The target is cytidine deaminase.

Target sequence: MRITRDEMLMMMAHVSAGRGTCLRLRVGAVIAIESRVVSQGYNGSPAGEPHCTPESCNPSSPCTRTIHAEVNAINWAKAYGIIDLSKATLYVTDSPCMACSQEIYAAGIRNVVYDREYRIRTGIEWLLEKGVQVSQCSISLATVASCVTLRTTPACRE

Starting minibinder: SEDVERMRRFGERNSRSETRRMFKIFLRELRREYGGRFSELDLNYLIRIFDEKGFEAALRLVQ

Folding the sequences together gives this model.
Amino acid sequence: MRITRDEMLMMMAHVSAGRGTCLRLRVGAVIAIESRVVSQGYNGSPAGEPHCTPESCNPSSPCTRTIHAEVNAINWAKAYGIIDLSKATLYVTDSPCMACSQEIYAAGIRNVVYDREYRIRTGIEWLLEKGVQVSQCSISLATVASCVTLRTTPACRE
Amino acid sequence: SEDVERMRRFGERNSRSETRRMFKIFLRELRREYGGRFSELDLNYLIRIFDEKGFEAALRLVQ
Repeated sequence: MRITRDEMLMMMAHVSAGRGTCLRLRVGAVIAIESRVVSQGYNGSPAGEPHCTPESCNPSSPCTRTIHAEVNAINWAKAYGIIDLSKATLYVTDSPCMACSQEIYAAGIRNVVYDREYRIRTGIEWLLEKGVQVSQCSISLATVASCVTLRTTPACRE
Repeated sequence: SEDVERMRRFGERNSRSETRRMFKIFLRELRREYGGRFSELDLNYLIRIFDEKGFEAALRLVQ
């Protein structure tokens, strides 16, 4: 079954999350205009800073070390000269927190799609209050598996 | 979840001011569980919703 454009772009956000260096939660994001990716991001330490390790990560306190995937994707879009994000859609693997939601809005983005919802809906509700379109596109394991073709070892018959 | 339901029951049995105080404590404990994706901005927003739209409206934003 052919996947939708939203499913494709959300899977690409999940692929970006695979590069995340945060030990707690790996988050990925892509920014698309007319269903074409113009930027991507994943959460990680700032450029030139060490990656998180089990020794440096304190799960008992709020993390201030890493830059969020949404912010990274926005920053790279701006760095490459994309100045008008009013028609962009941000795809993010996990629903944005309040801080990221404010950055999304300030960047001019008015369409947000997420897959997973964490316990706090404040960012989603704030974006909706500001008139931003927010929707969920859930990616199942079966959908991912349907998109990946792996070769078997005896290739002569196949 | 169980902690959200306990908080809801607290609100049903107590005054608005007592519920507001306990909700702030509940949110600070919840923030300790989440790390970096729950900030003071999230906390402040939830209290604003409590004050403007009521306890149940604010609690619905926590799963």

All structures were generated by computation, and every effect on binding was predicted from them rather than measured.

## Mutant 1

L27N with E40K was predicted to destabilize the complex severely relative to the starting design. Neither L27 in binder helix 2 nor E40 in helix 3 had held a steady target contact, and the mutant could not be placed reliably, so contacts did not explain the result. A polar asparagine replacing leucine may have disturbed the binder's own fold.

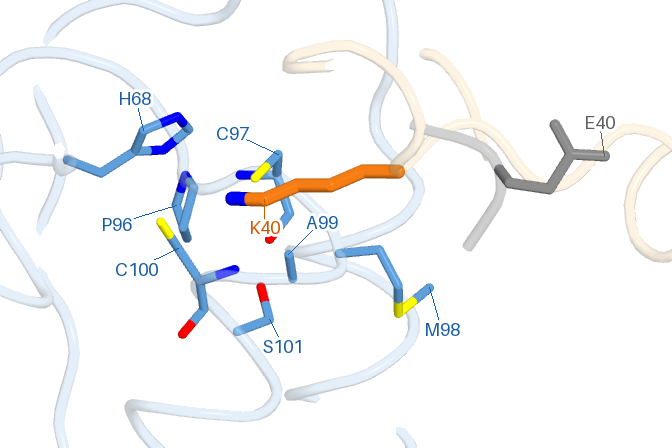
E40K overlaid on the earlier pose near target H68, M98 and A99, with the old side chain gray, the new one orange and target residues blue. Only one of the repeated predictions is pictured each time, with dashes for its possible hydrogen bonds; the text follows the consensus of the predictions, so the two can differ.

## Mutant 2

Predicted affinity decreased with L30V and Y45M. In helix 2, binder L30 had lain against target R119 and I120, whereas valine reached only R119. In helix 3, binder Y45 had covered target M98, T122, E125 and W126; methionine kept only M98 and T122. Both mutations reduced packing, and either could have caused the decline.

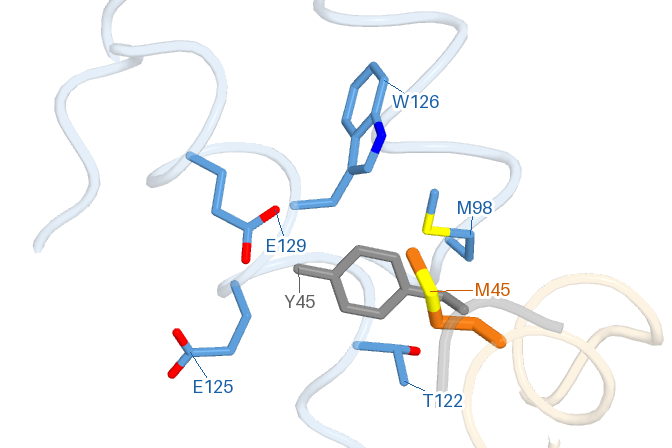
Y45M beside target M98, T122, E125 and W126.

## Mutant 3

The pair G36E and L43A was computed to be favorable, and this mutant became the current lead. Binder loop residue G36 had only grazed the target, while glutamate supplied a side chain that rested against target C63 and H68. Position 43 in helix 3 had no steady contact before or after. The added loop packing may have outweighed contacts lost by binder L30 and R37, though an indirect contribution from L43A could not be excluded.

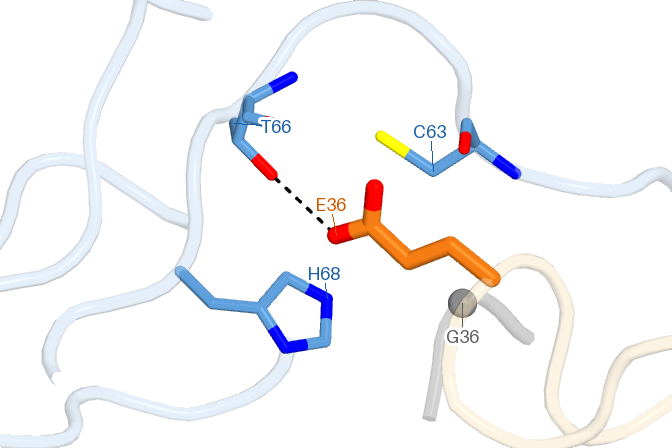
G36E near target C63, T66 and H68.

## Mutant 4

Combining F38I with L61Y was expected to hurt binding greatly. Binder loop position 38 still touched target I120. In helix 4, the new Y61 kept the backbone hydrogen bond to target R121 and the packing against E125, and added T122. Binder Y45, however, lost target W126 and E129, suggesting that the larger ring at 61 may have crowded the target helix on which both residues rested.

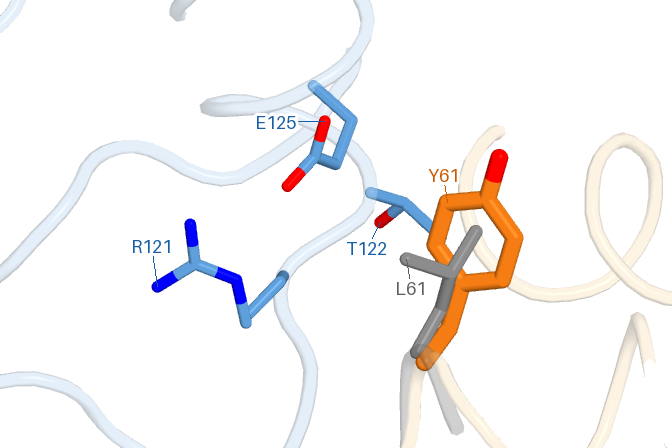
L61Y alongside target R121, T122 and E125.

## Mutant 5

Y34D together with Q63E was computed to be unfavorable. In helix 2, aspartate at 34 exchanged a hydrogen bond to target R119 for one to Y118. At the binder's C-terminus, E63 retained the backbone pairing with target R119 but lost glutamine's hydrogen bond to E117 and its packing on R119 and R121. Repulsion between the new carboxylate and target E117 was a plausible contributor.

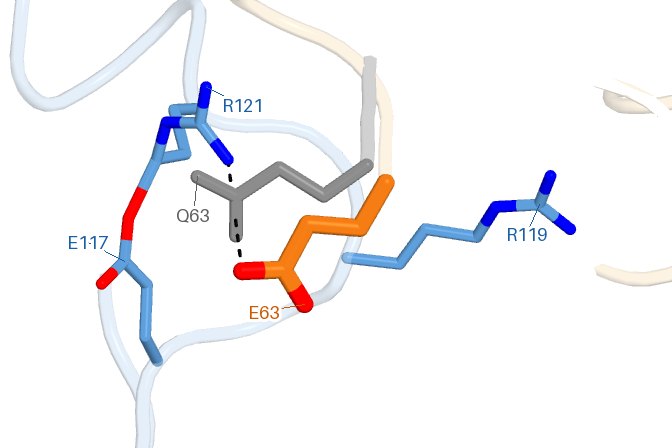
Q63E with target E117, R119 and R121.

## Mutant 6

With R32Q and E36I, predicted affinity fell. Binder Q32 in helix 2 settled against target S60, which arginine had only brushed. Isoleucine at 36 kept target C63, added C22, R24 and L25, and met H68 through a backbone hydrogen bond in place of packing. The mutant thus touched more of the target, and the contacts offered no clear reason for the decline.

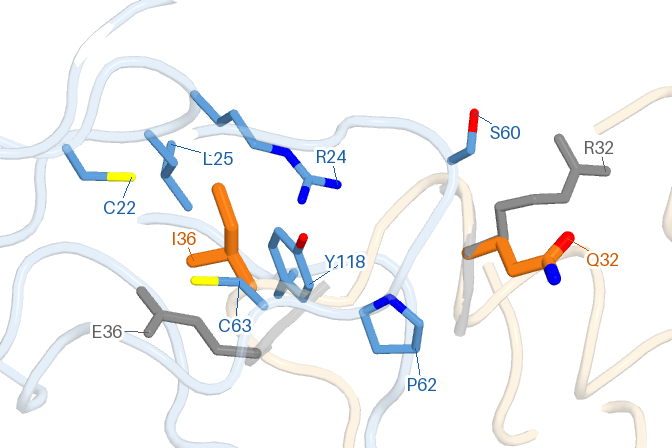
E36I and R32Q near target C22, R24, L25, S60 and C63, with the old binder overlaid on the new pose.

## Mutant 7

L30A plus R37F was predicted to destabilize the complex strongly. Binder L30 was by then marginal to the interface, but loop residue R37 lay against target L25 and Y118, hydrogen-bonded to the S95 backbone, and bonded to Y118 through its own backbone. Phenylalanine preserved the packing and added H68, yet lost those hydrogen bonds. The site probably needed a polar donor, although L30A may also have weakened the binder's core.

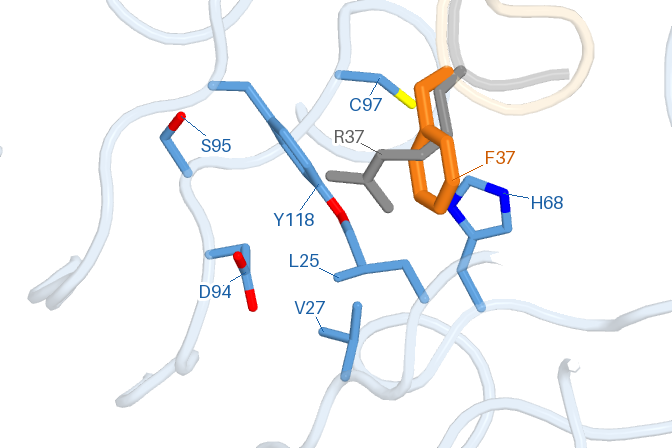
R37F among target L25, H68, S95 and Y118.

## Mutant 8

Predicted affinity dropped sharply with G35M and D42M. No dependable binding pose emerged. In the current lead, D42 of helix 3 hydrogen-bonded to target T122 and the M98 backbone, a role methionine is poorly equipped to fill. Binder G35 had only skimmed the target, but its flexibility may have mattered to the loop.

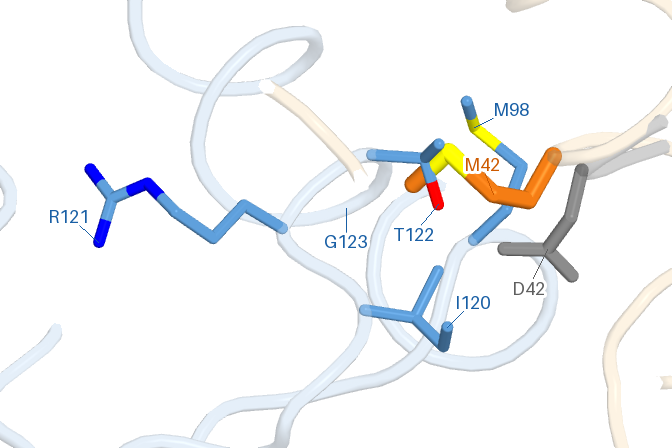
D42M overlaid on the earlier pose near target M98, I120 and T122.

## Mutant 9

L30A paired with R37I was computed to be highly unfavorable. Binder A30 had no steady contact, and I37 retained only packing against target Y118, giving up L25 and the hydrogen bonds to S95 and Y118. This again suggested a need for arginine's reach and polarity. Both replacements of R37 came with L30A, however, so its role was not isolated.

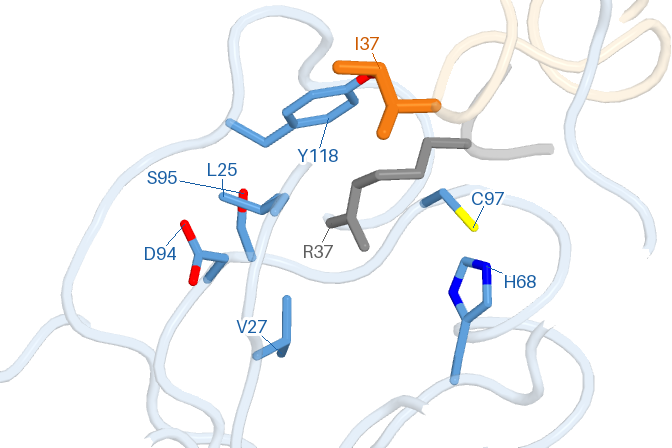
R37I among target L25, S95 and Y118.

## Mutant 10

The mutations L41A and Q63N were expected to hurt binding. In helix 3, binder L41 had touched target M98 and A99, while alanine reached only M98. Binder N63 kept the hydrogen bond to target E117 and added others along Y118 and R119, but no longer lay against R121. The extra polar contacts apparently did not compensate for shortening the side chains.

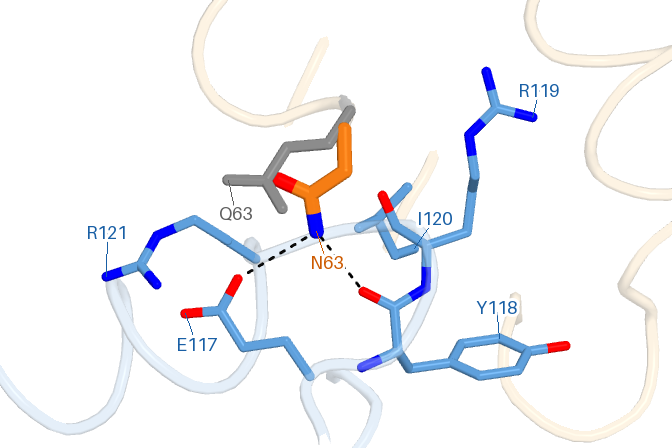
Q63N beside target E117, Y118, R119 and R121.

## Mutant 11

R31M with L41F was predicted to stabilize the complex, and both mutations joined the current lead. In helix 2, binder R31 had brushed target P62, and methionine made no steady contact. Binder F41 rested on target M98 but let go of A99, while binder L61 gained packing against target R121. Aromatic rings often pair well with methionine, which may have helped here, though the two mutations were not separated.

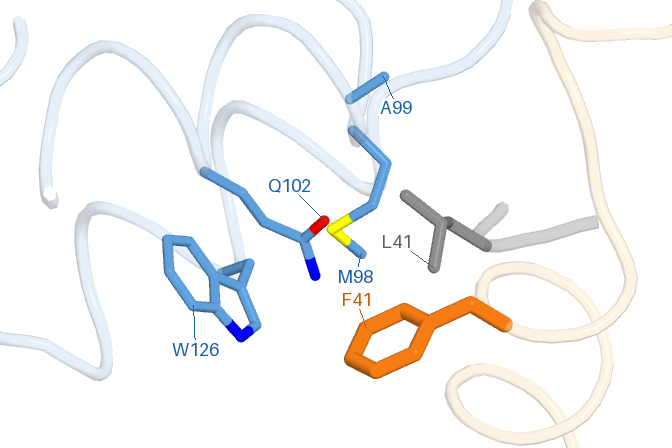
L41F near target M98, A99 and Q102.

## Mutant 12

Y34L and F41W together lowered predicted affinity. Leucine at binder position 34 touched target I120 but could not reproduce tyrosine's hydrogen bond to R119. Tryptophan at 41 kept target M98 and reached Q102. Elsewhere, binder D3 lost its salt bridge to target R119, and binder D42 its packing on M98. Weaker polar engagement of R119 may have outweighed anything the larger ring offered.

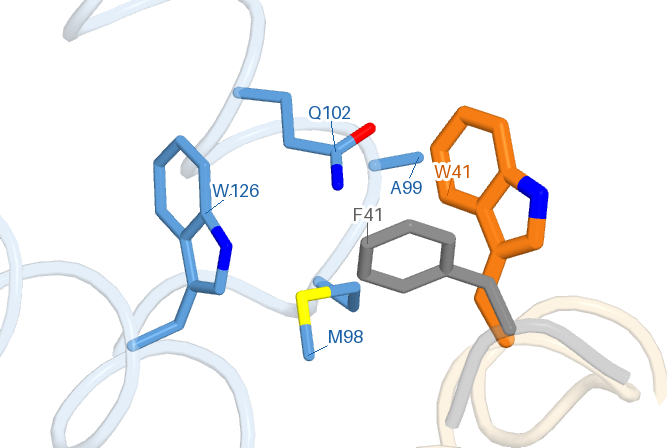
F41W near target M98, A99 and Q102.

## Mutant 13

The combination of Y45M and Q63M was expected to hurt binding severely. The mutant had no reliable placement, so its contacts could not be read. In the current lead, Y45 spanned target M98, T122, E125 and W126 and hydrogen-bonded to E129, while Q63 paired with the target R119 backbone. As in mutant 2, methionine may have been a poor substitute for tyrosine's broad ring and hydroxyl.

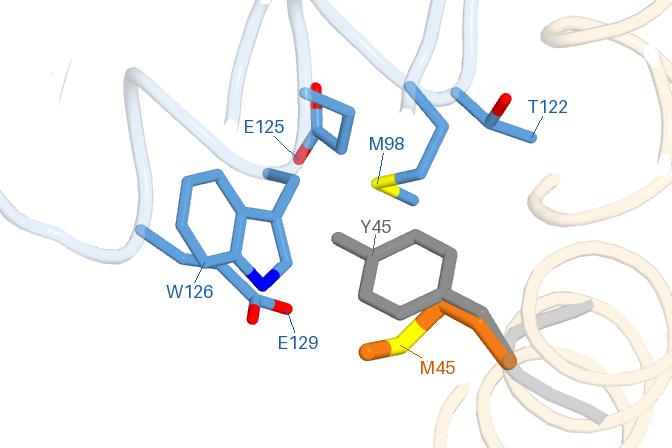
Y45M overlaid on the earlier pose beside target M98, T122, E125, W126 and E129.

## Mutant 14

F38I with Q63I was predicted to destabilize the complex. Binder I38 still met target I120, and binder I63 kept the backbone pairing with target R119 while packing against E117, R119 and R121. The pose shifted, bringing binder G35 into a backbone hydrogen bond with target C63 and removing the packing of binder L61 on R121. These mixed changes gave no clear cause, although F38I had also accompanied the decline in mutant 4.

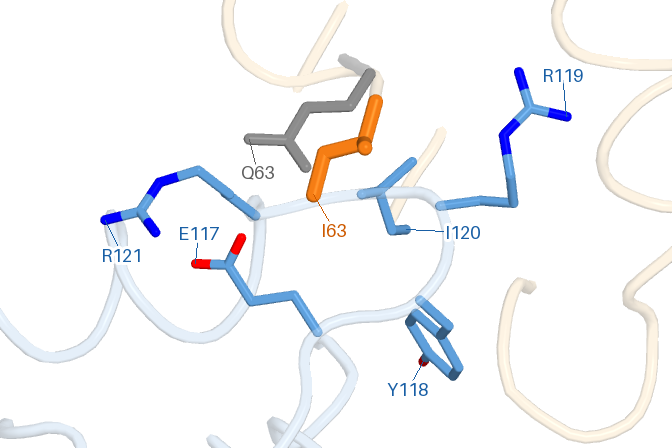
Q63I alongside target E117, R119 and R121.

## Mutant 15

A large decrease in predicted affinity followed L30D and Q63E. Aspartate at 30 lost leucine's faint contact with target R119. Binder E63 still bonded to R119 through its own backbone, but the backbone-to-backbone pairing disappeared, as did the salt bridge from binder D3. Glutamate again seemed ill suited beside target E117, and a charge at 30 may have unsettled the binder's helical packing.

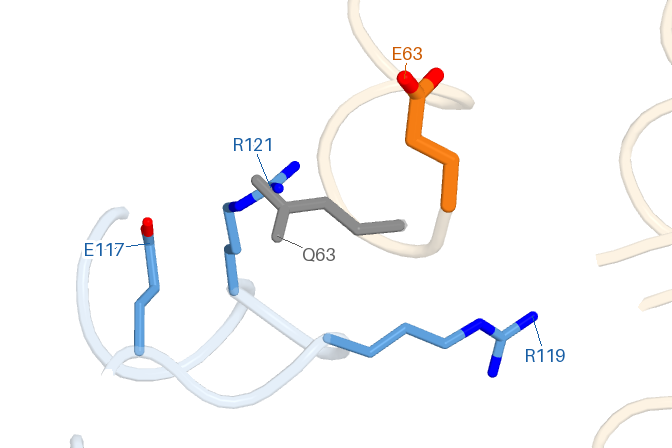
Q63E near target E117, R119 and R121.

## Mutant 16

Predicted affinity increased with E2R and L46A, which were carried into the current lead. Position 2 in helix 1 had no steady target contact in either form. In helix 3, alanine gave up the contact of L46 with target T122, while binder D42 and L61 both gained packing there. The smaller residue may have let its neighbors settle closer, though a longer-range charge effect from E2R was also possible.

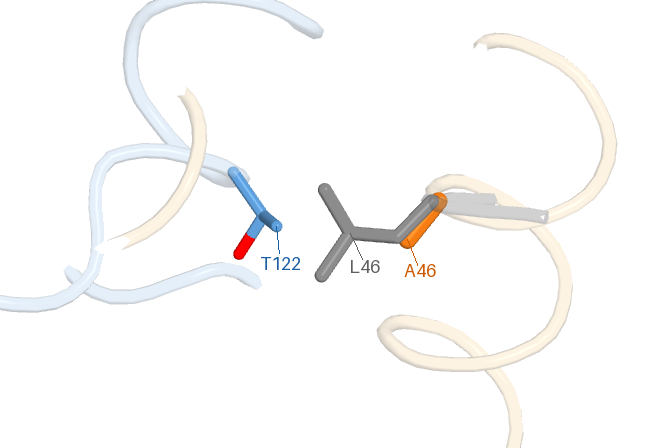
L46A beside target T122.

## Mutant 17

E33Q combined with D42P was computed to be strongly unfavorable. Binder E33 in helix 2 had been peripheral, and glutamine made no steady contact. Proline at 42 kept target M98 but lost both the packing and the hydrogen bond to T122. Binder F38 and V62 also lost target I120, and binder R37 its packing on Y118, suggesting that proline had altered the local backbone as well as removing a polar anchor.

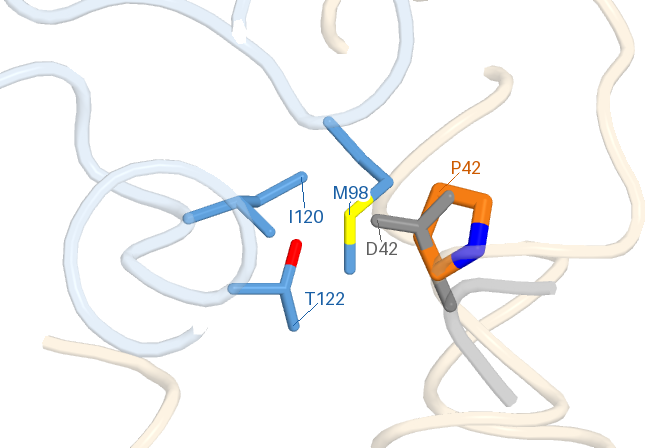
D42P with target M98, I120 and T122.

## Mutant 18

I49Y and L61D were predicted to destabilize the complex greatly. No trustworthy pose was obtained. Binder I49 in helix 3 had scarcely reached target E129, whereas L61 had paired with the target R121 backbone and rested on T122 and E125. Aspartate would have replaced that nonpolar packing with a negative charge near E125, a likely penalty, though the bulk of Y49 could also have interfered.

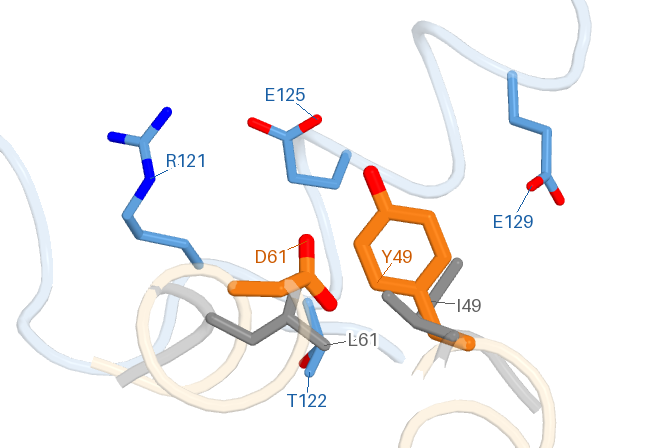
L61D and I49Y overlaid on the earlier pose near target R121, T122, E125 and E129.

## The final design and the target's preferences

Mutant 16 was the best design, carrying E2R, R31M, G36E, L41F, L43A and L46A. Its interface was modelled with confidence, and its predicted affinity was far above that of the starting design.

Final sequence: SRDVERMRRFGERNSRSETRRMFKIFLRELMREYGERFSEFDANYAIRIFDEKGFEAALRLVQ

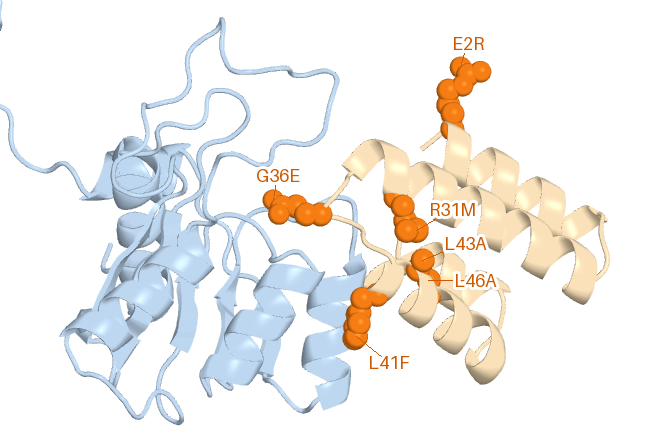
The final complex, with the target pale blue, the binder pale orange and side chains that differ from the start as orange spheres.

The predictions favored a binder that engaged the target's E117 to I120 loop and the adjoining helical surface. On the helical side, they favored aromatic binder residues: F41 against target M98 and Q102, and Y45 across M98, T122, E125, W126 and E129. Binder D42 supplied a hydrogen-bond acceptor for target T122, and R48 a positive partner for target E129. Binder L61 combined nonpolar packing with a backbone bond to target R121.

Along the loop, the preferred design surrounded target R119 with polar groups from binder S1, D3 and Y34 and the backbone of Q63, whose neutral amide suited target E117. Binder R37 lay against target Y118, and F38 and V62 covered target I120. Glutamate at binder position 36 and alanine at 46 accompanied gains, each alongside another mutation.

The predictions disfavored acidic residues at binder positions 30, 34, 61 and 63, nonpolar replacements for R37 or D42, and loss of the rings at 34, 38 or 45. Since all mutations came in pairs, these preferences remained inferences. Added contacts alone were a poor guide, and the favored designs kept the central polar and aromatic residues while adjusting the packing around them.